# Shaping a minibinder against a VapC family toxin

The binder covers a broad surface of its target: a helical face, the edges of neighbouring strands, an acidic patch and both ends of the chain. The target is a VapC family toxin from a type II toxin-antitoxin system of Actinomycetota, and the binder has 66 residues.

Target sequence: MAHGRGARVVVSSITLTEVLRGGPRDAAVHRVLARIGIVPVTPELARLAGELLGATGLSGHRCAIDAVVAVTALRADRPAVLLTSDVDDLHRLVDEPDRPKDSRVVVVHV

Starting binder: GEFELFDESTGEFVTLELSEEIQDLLREVIREMKEQVEDIRRRYGPDAERVRMSIIVELNAEEESQ

Co-folded model of the target and the binder:
């Protein structure tokens, strides 16, 4: 019945497009990526990201990456924390006013 | 044990309950990704200004059984 639970660190595979450039400094990033989960951007996640942009009124090419990250976080096991270097749009995209506060995705600027 | 994240946008700490192993991993992930984003911004200038990193921490993830 009960099974082990613990914290897990993941990134969306879309974040790789942000943090890798093909140069020598990529090696350090690859070393940490090898130790965490990488969540693929499936067609379902992409569709949900587009629906989220529609529902929140955020639009434009620039918000697509944020929306993918947001839906990945919203579908994660809870409680969940989203650590990011840019919180502006992500706060709005992951907002869950109807969800109990202790089970919401929390966005933290790092 | 307790892990404190400093939220740079609010100036406040956010405290997470994490094992020491996960704390060490998360510190490493944050550091390496921040350094990479900063390096990209320096090398590519204004076109890279909006480059960002995002990390998701599931605090009570269900382990897969075999």
């Amino acid at each position: 019945m009960a099974h082990g639970r613990g914290a897990r660190v993941v990134v969306s595979s879309i974040t790789l497009t942000e943090v890798l450039r093909g140069g020598p400094r990529d090696a350090a990033v690859h070393r940490v990526l090898a130790r965490i989960g990488i969540v693929p951007v499936t067609p379902e996640l992409a569709r949900l990201a587009g629906e989220l942009l529609g529902a929140t009124g955020l639009s434009g090419h620039r918000c697509a990456i944020d929306a993918v990250v947001a839906v990945t976080a919203l579908r994660a096991d809870r409680p969940a924390v989203l650590l990011t270097s840019d919180v502006d749009d992500l706060h709005r995209l992951v907002d869950e006013p109807d969800r109990p506060k202790d089970s919401r995705v929390v966005v933290v600027h790092v | 044990g307790e892990f404190e994240l400093f939220d740079e946008s609010t100036g406040e700490f956010v405290t997470l309950e994490l094992s020491e192993e996960i704390q060490d991993l998360l510190r490493e992930v944050i550091r390496e990704m921040k350094e990479q984003v900063e390096d990209i911004r320096r090398r590519y200038g204004p076109d890279a200004e909006r480059v960002r990193m995002s990390i998701i921490v599931e605090l009570n993830a269900e382990e897969e059984s075999q």

Nothing here is measured; all structures and effects on binding are computed. Each candidate is built from, and compared with, the working design, meaning the best so far. Residues belong to the binder unless marked as the target's.

## The target's C-terminus and helical face

Candidate 1. Loop residue E8 lies against target H109 and V110, and I22 in the helix touches target A7. How do E8K and I22E affect complex formation?

Result: Complex formation is predicted to be favoured, and both substitutions enter the working design. K8 adds a hydrogen bond to the backbone of target V110, and E22 to that of target A7. Either may help secure an edge of the interface.

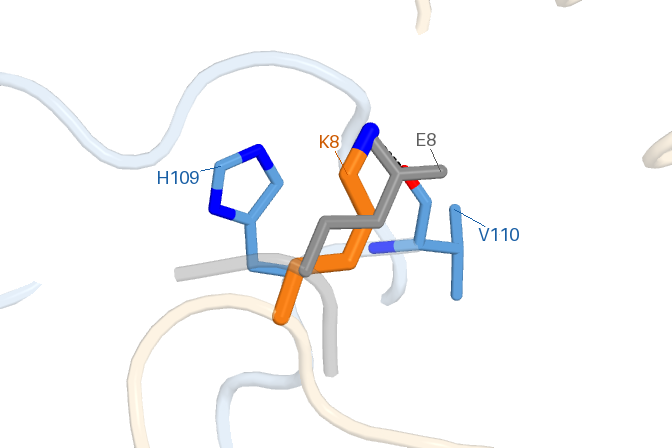
E8K beside target H109 and V110, with the old side chain gray, the new one orange and target residues blue. These views use one predicted model apiece and draw its polar contacts as dashes; the description keeps to bonds found in a majority of the models.

Candidate 2. Strand residue L16 grazes target V81. In the helix, M33 contacts target V19 and L33, and Y44 target R21. V57, in the central strand of the interface, pairs with target V81 and touches target L83. Are L16V, M33L, Y44K and V57K likely to make the binder stickier?

Result: No, it is predicted to be far less sticky, and no reliable pose emerges. Burying a charge at position 57 is a plausible cause, though not tested alone.

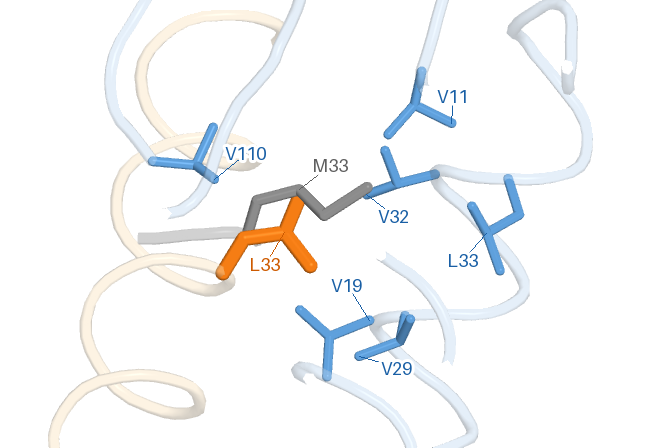
M33L among target V11, V19, V29, V32 and L33.

Candidate 3. Strand residue F6 brushes target H109 and V110. E32 in the helix rests on target A28 and V32 and forms a salt bridge with target R31. Does the binder gain or lose affinity with F6L and E32D?

Result: Likely neither; predicted affinity holds, and the working design stays. D32 keeps the packing without the salt bridge, suggesting that the bridge contributes little.

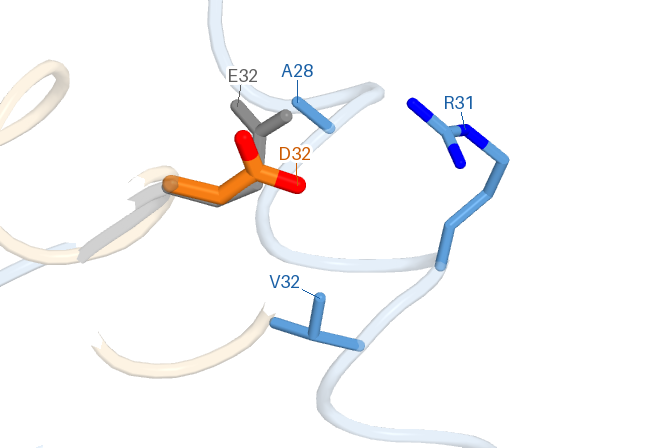
E32D beside target A28, R31 and V32.

Candidate 4. D39 in the helix forms a salt bridge with target R25. Loop residue R50 forms one with target D89 while lying against the like-charged target R62. Do D39Y and R50K improve recognition of the target?

Result: No; modelled recognition is about the same, and neither is kept. Both salt bridges go, as does the close approach of like charges, so the effects may be small or may cancel.

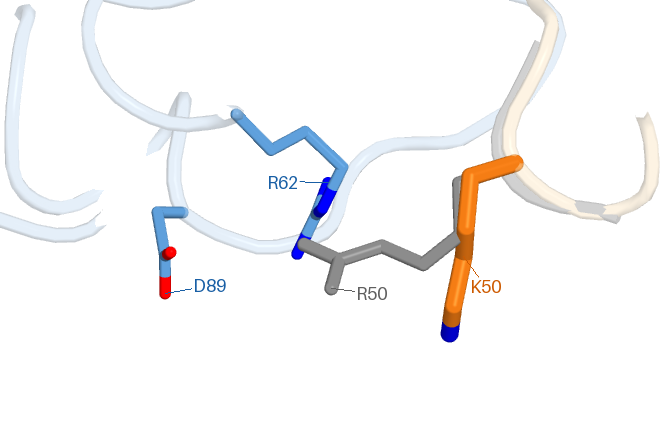
R50K with target R62 and D89.

Candidate 5. In the helix, Q36 hydrogen-bonds to target D26 and the backbone of target V19, while Y44 leans on target R21. What do Q36R and Y44D do to complex formation?

Result: They are predicted to leave it essentially unaffected and are not adopted. R36 forms a salt bridge with target D26, and D44 with target R21. The cost of stripping water from these charges may offset their attraction.

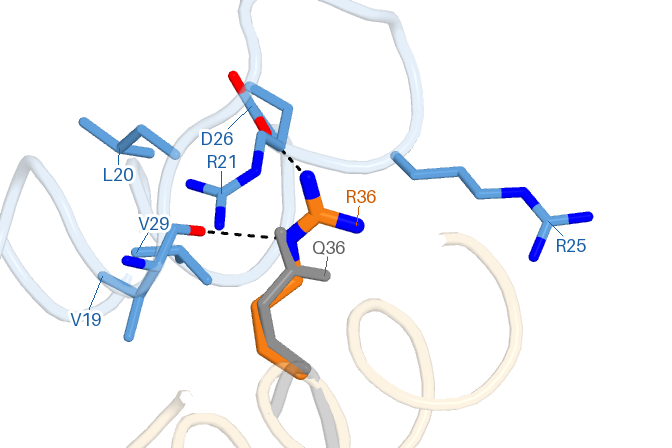
Q36R near target V19, R25, D26 and V29.

## The central strand and its flanking loops

Candidate 6. Strand residue L5 touches target L83, E22 bonds to target A7, and D39 pairs with target R25. Loop residue R52 forms a salt bridge with target D66 and bonds to the backbone of target D86 and D88. Is a binder with L5V, E22A, D39E and R52V likely to be stickier?

Result: No, it is expected to be much less sticky. V52 retains only packing against target D86, A22 and E39 lose their polar contacts, and V5 moves to target V108. Removing the positive charge from the acidic patch probably contributes.

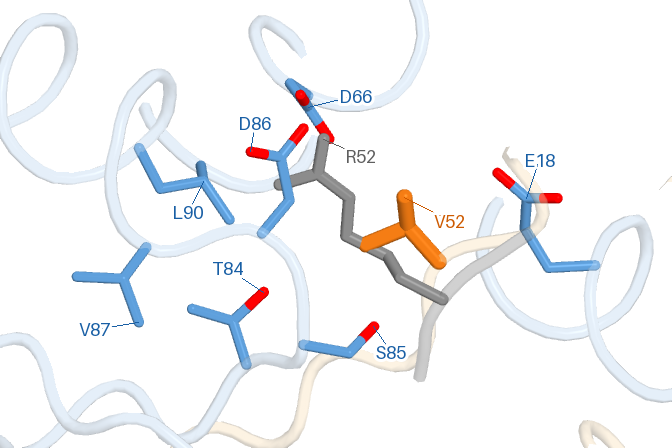
R52V near target E18, D66, D86 and L90.

Candidate 7. Q36 bonds to target V19 and D26. I56, in the central strand, nestles against target V10, T72 and A73. Is affinity gained or lost with Q36Y and I56A?

Result: A large loss is predicted. A56 keeps its backbone pairing but packs only against target A73, while Y36 trades its hydrogen bonds for one to the backbone of target E18. An underfilled hydrophobic pocket, the bulky ring or both could be responsible.

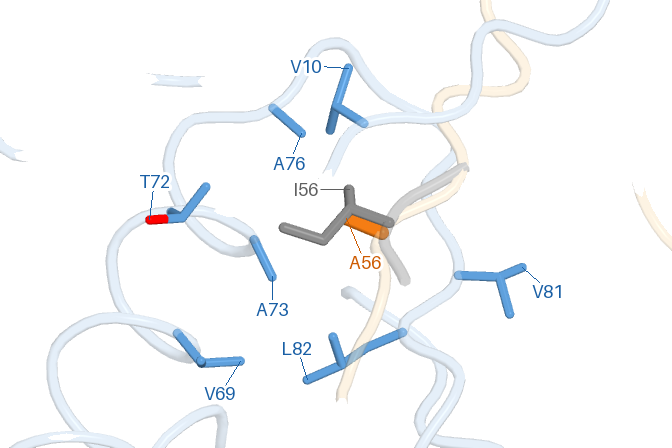
I56A among target V10, V69, T72 and A73.

Candidate 8. I40 in the helix touches target V19 and R21, and loop residues M53 and E62 touch target S85 and R5, respectively. E58 in the central strand forms a salt bridge with target R8 and bonds to the backbone of target D77. Do I40T, M53I, E58R and E62L confer better recognition?

Result: No, predicted recognition worsens sharply. T40 and I53 lose packing, while L62 still meets target R5. R58 loses the salt bridge and bonds to the backbone of target R5 and A7. A positive charge among the target's arginines may be part of the penalty.

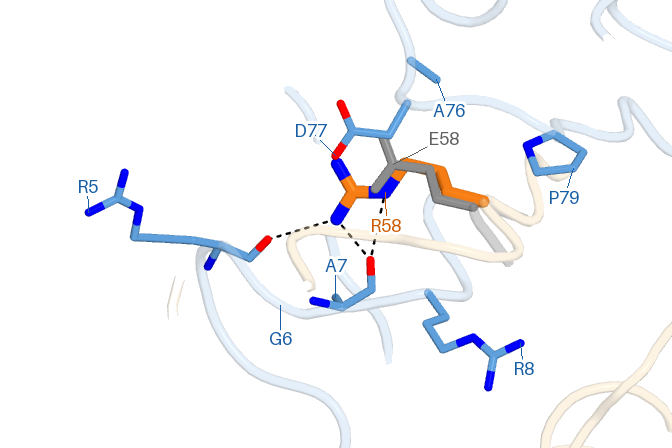
E58R near target R5, A7, R8, A76 and D77.

Candidate 9. L16 skims target V81, E22 bonds to target A7, Q36 to target V19 and D26, and R52 pairs with target D66. How does complex formation respond to L16K, E22D, Q36N and R52K?

Result: It is predicted to be disfavoured. D22, N36 and K52 preserve those links, but K52 lacks arginine's bonds to the backbone of target D86 and D88, and K16 finds no stable partner. Contacts from D7 and K8 to the target's C-terminus also drop away, so several losses may add up.

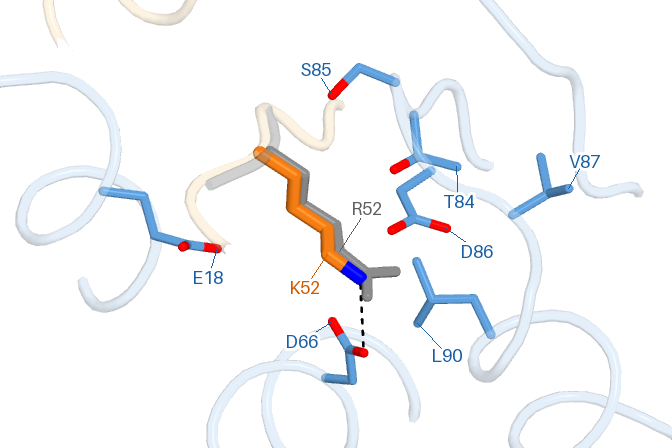
R52K beside target E18, D66, D86 and L90.

Candidate 10. E58 pairs with target R8, and loop residue L59 sits against target P79 and V81. Should E58A and L59F make the binder stickier?

Result: No, it is modelled as less sticky. The pose shifts, A58 cannot form the salt bridge, and F59 contacts target A7 in place of target V81. Both keep their backbone pairing, which suggests that the side chains matter here.

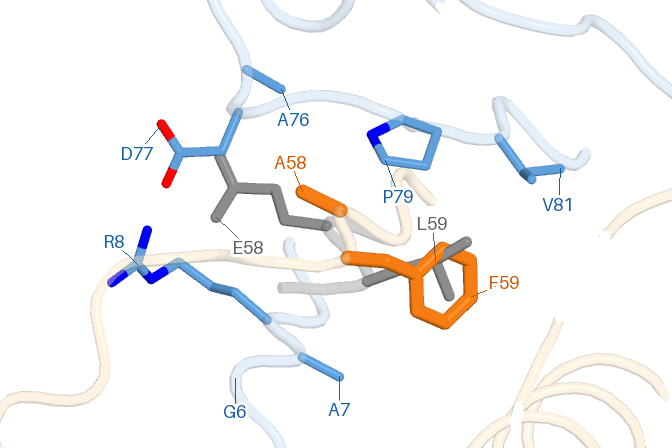
E58A and L59F with target A7, R8, D77, P79 and V81.

Candidate 11. Y44 rests on target R21, and E62 on target R5. Do Y44G and E62P raise or lower affinity?

Result: Probably neither; computed affinity holds, and the working design is unchanged. G44 makes no lasting contact and P62 only glancing ones, so both original side chains appear dispensable.

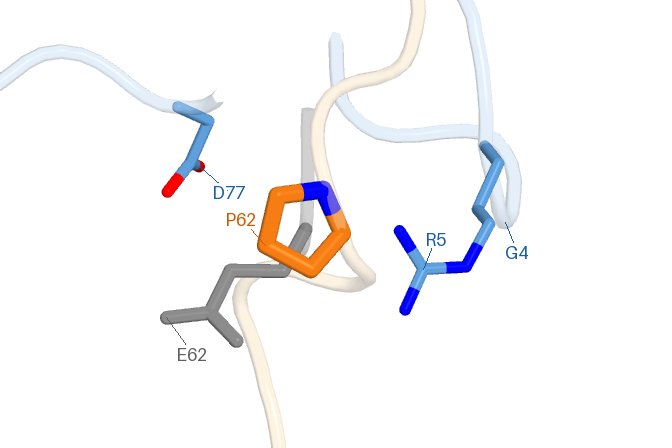
E62P near target G4, R5 and D77.

Candidate 12. L26 in the helix contacts target V9 and L83, while loop residue N60 lightly meets target R5, G6 and P79. Is the target better recognised with L26I and N60V?

Result: No, recognition is predicted to be far worse. V60 gains a backbone bond with target G6 and packing against target R8, but I26 leaves target L83, and D7 and K8 lose bonds to target H109. Branching near the backbone might disturb the fit, though the contacts do not clearly explain so large a drop.

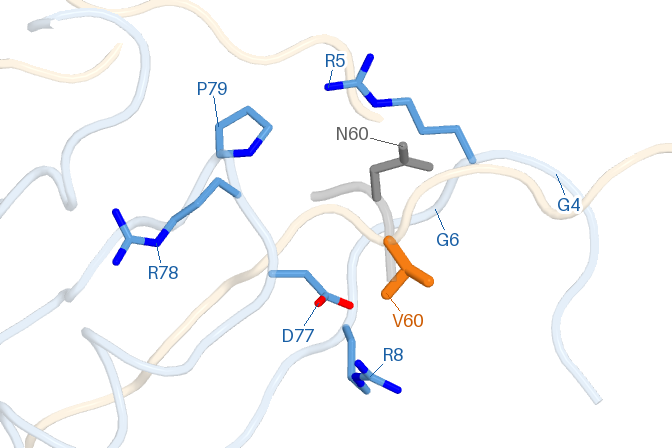
N60V near target R5, G6, R8 and P79.

Candidate 13. E28 in the helix forms salt bridges with target R31 and R35, and R52 with target D66. L59 touches target P79 and V81, while E63 in the tail has no fixed partner. What happens to complex formation with E28I, R52A, L59A and E63L?

Result: It is predicted to be strongly disfavoured, with no dependable pose to inspect. Trimming side chains at both ends of the central strand may remove important anchors.

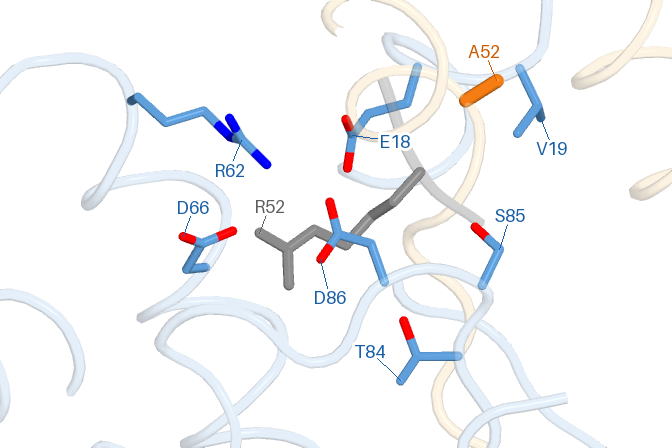
R52A laid onto the working design's pose, near target E18, D66 and D86.

## The acidic patch and the nonpolar surfaces

Candidate 14. Strand residue D7 bonds to the backbone of target H109, and L16 grazes target V81. E32 contacts target A28, R31 and V32, and R52 pairs with target D66. Are D7N, L16M, E32V and R52K likely to give a stickier binder?

Result: Yes, it is predicted to be stickier, and all four join the working design. N7 adds a bond to the backbone of target V107, M16 settles against target V81, and V32 touches target A28, V29 and V32. K52 keeps the salt bridge. Better nonpolar packing and the added bond may explain the gain, but no substitution is isolated, and R52K also occurs in the lower-ranked candidate 9.

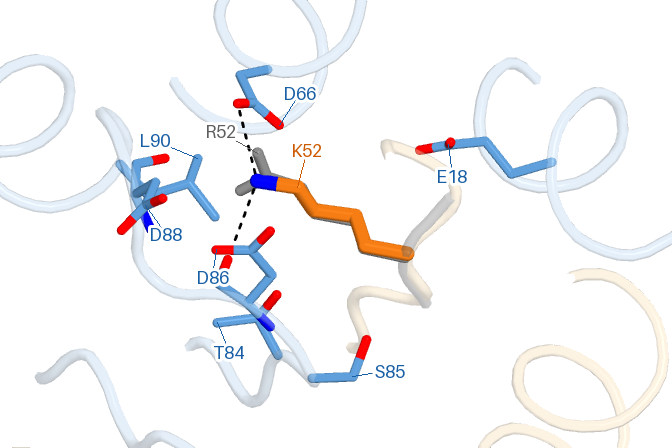
R52K with target E18, D66, D86 and D88.

Candidate 15. V29 in the helix lies against target V32 and I36, and E64 in the tail brushes target R8. Does a variant with V29A and E64I gain or lose affinity?

Result: Affinity is expected to hold, and neither is retained. A29 only just reaches target V32, and I64 has no steady partner. Neighbouring helix residues may supply enough packing.

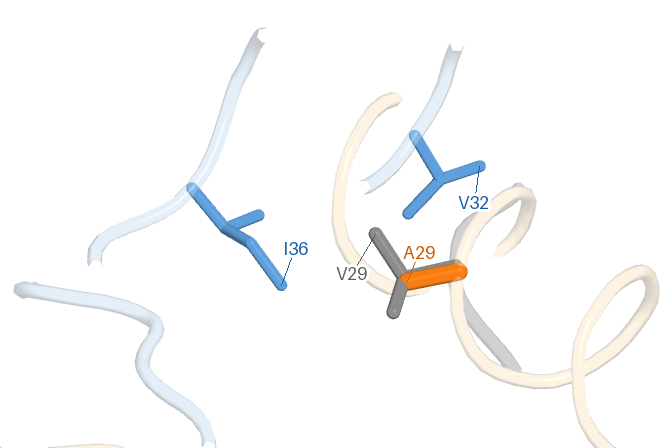
V29A beside target V32 and I36.

Candidate 16. Strand residue L18 skims target A7, to which E22 bonds. K52 pairs with target D66, and E58 with target R8. Do L18F, E22T, K52R and E58L improve recognition?

Result: No, modelled recognition worsens. F18 packs against target A7 and R52 forms salt bridges with target E18 and D66, but T22 loses its hydrogen bond and L58 its salt bridge. Since arginine serves at position 52 in earlier working designs, the lost glutamates are likelier causes.

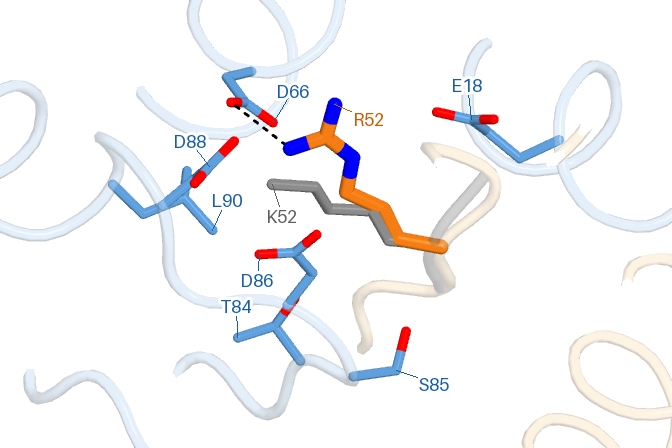
K52R with target E18, D66, D86 and D88.

Candidate 17. V29 touches target V32 and I36, and M53 bonds through its backbone to target T84 and S85. How do V29A and M53F affect complex formation?

Result: It is predicted to be about unchanged, so the working design stays. F53 keeps the backbone bonds and reaches target V110, while K34 loses its hold on that residue and A29 again makes little contact. One contact may simply replace another.

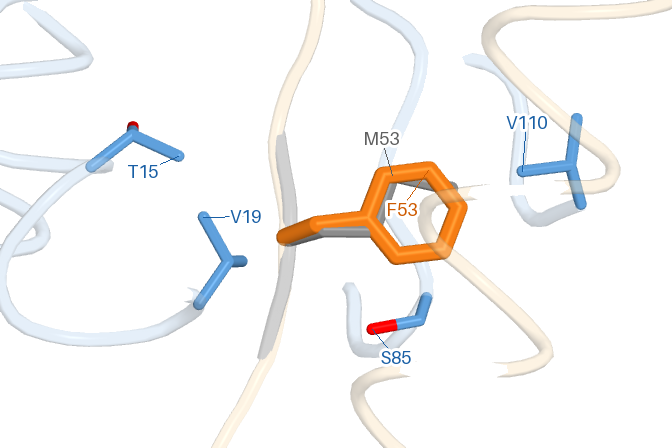
M53F among target T15, V19, S85 and V110.

## The whole interface

The best design overall is candidate 14, which carries D7N, E8K, L16M, I22E, E32V and R52K. It is predicted to bind better than the starting design, with a confidently modelled interface.

Final binder: GEFELFNKSTGEFVTMELSEEEQDLLREVIRVMKEQVEDIRRRYGPDAERVKMSIIVELNAEEESQ

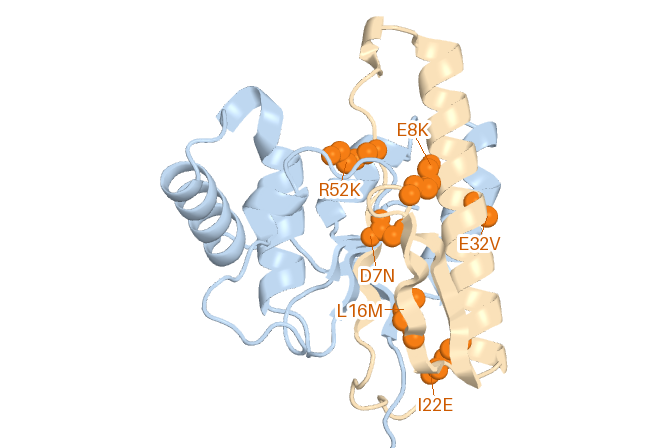
The final complex, with the target pale blue, the binder pale orange and side chains that differ from the start as orange spheres.

The predictions favour a binder whose residues 53 to 59 pair with the target's backbone, with hydrophobic side chains at 56, 57 and 59 and glutamate at 58 facing target R8. They favour lysine or arginine at 52 for target D66, and a helix offering nonpolar residues at 26, 33 and perhaps 32, plus a long hydrogen-bond donor at 36. At the edges, N7, K8 and E22 bond to the target's backbone, and M16 covers target V81.

Positions 29, 44 and 62 tolerate smaller side chains, and extra salt bridges along the helix bring no predicted gain. The predictions argue against removing the charge at 52 or 58, shrinking 56, placing a charge at 57, or combining L26I with N60V. Because the substitutions come in groups, each of these preferences remains an inference.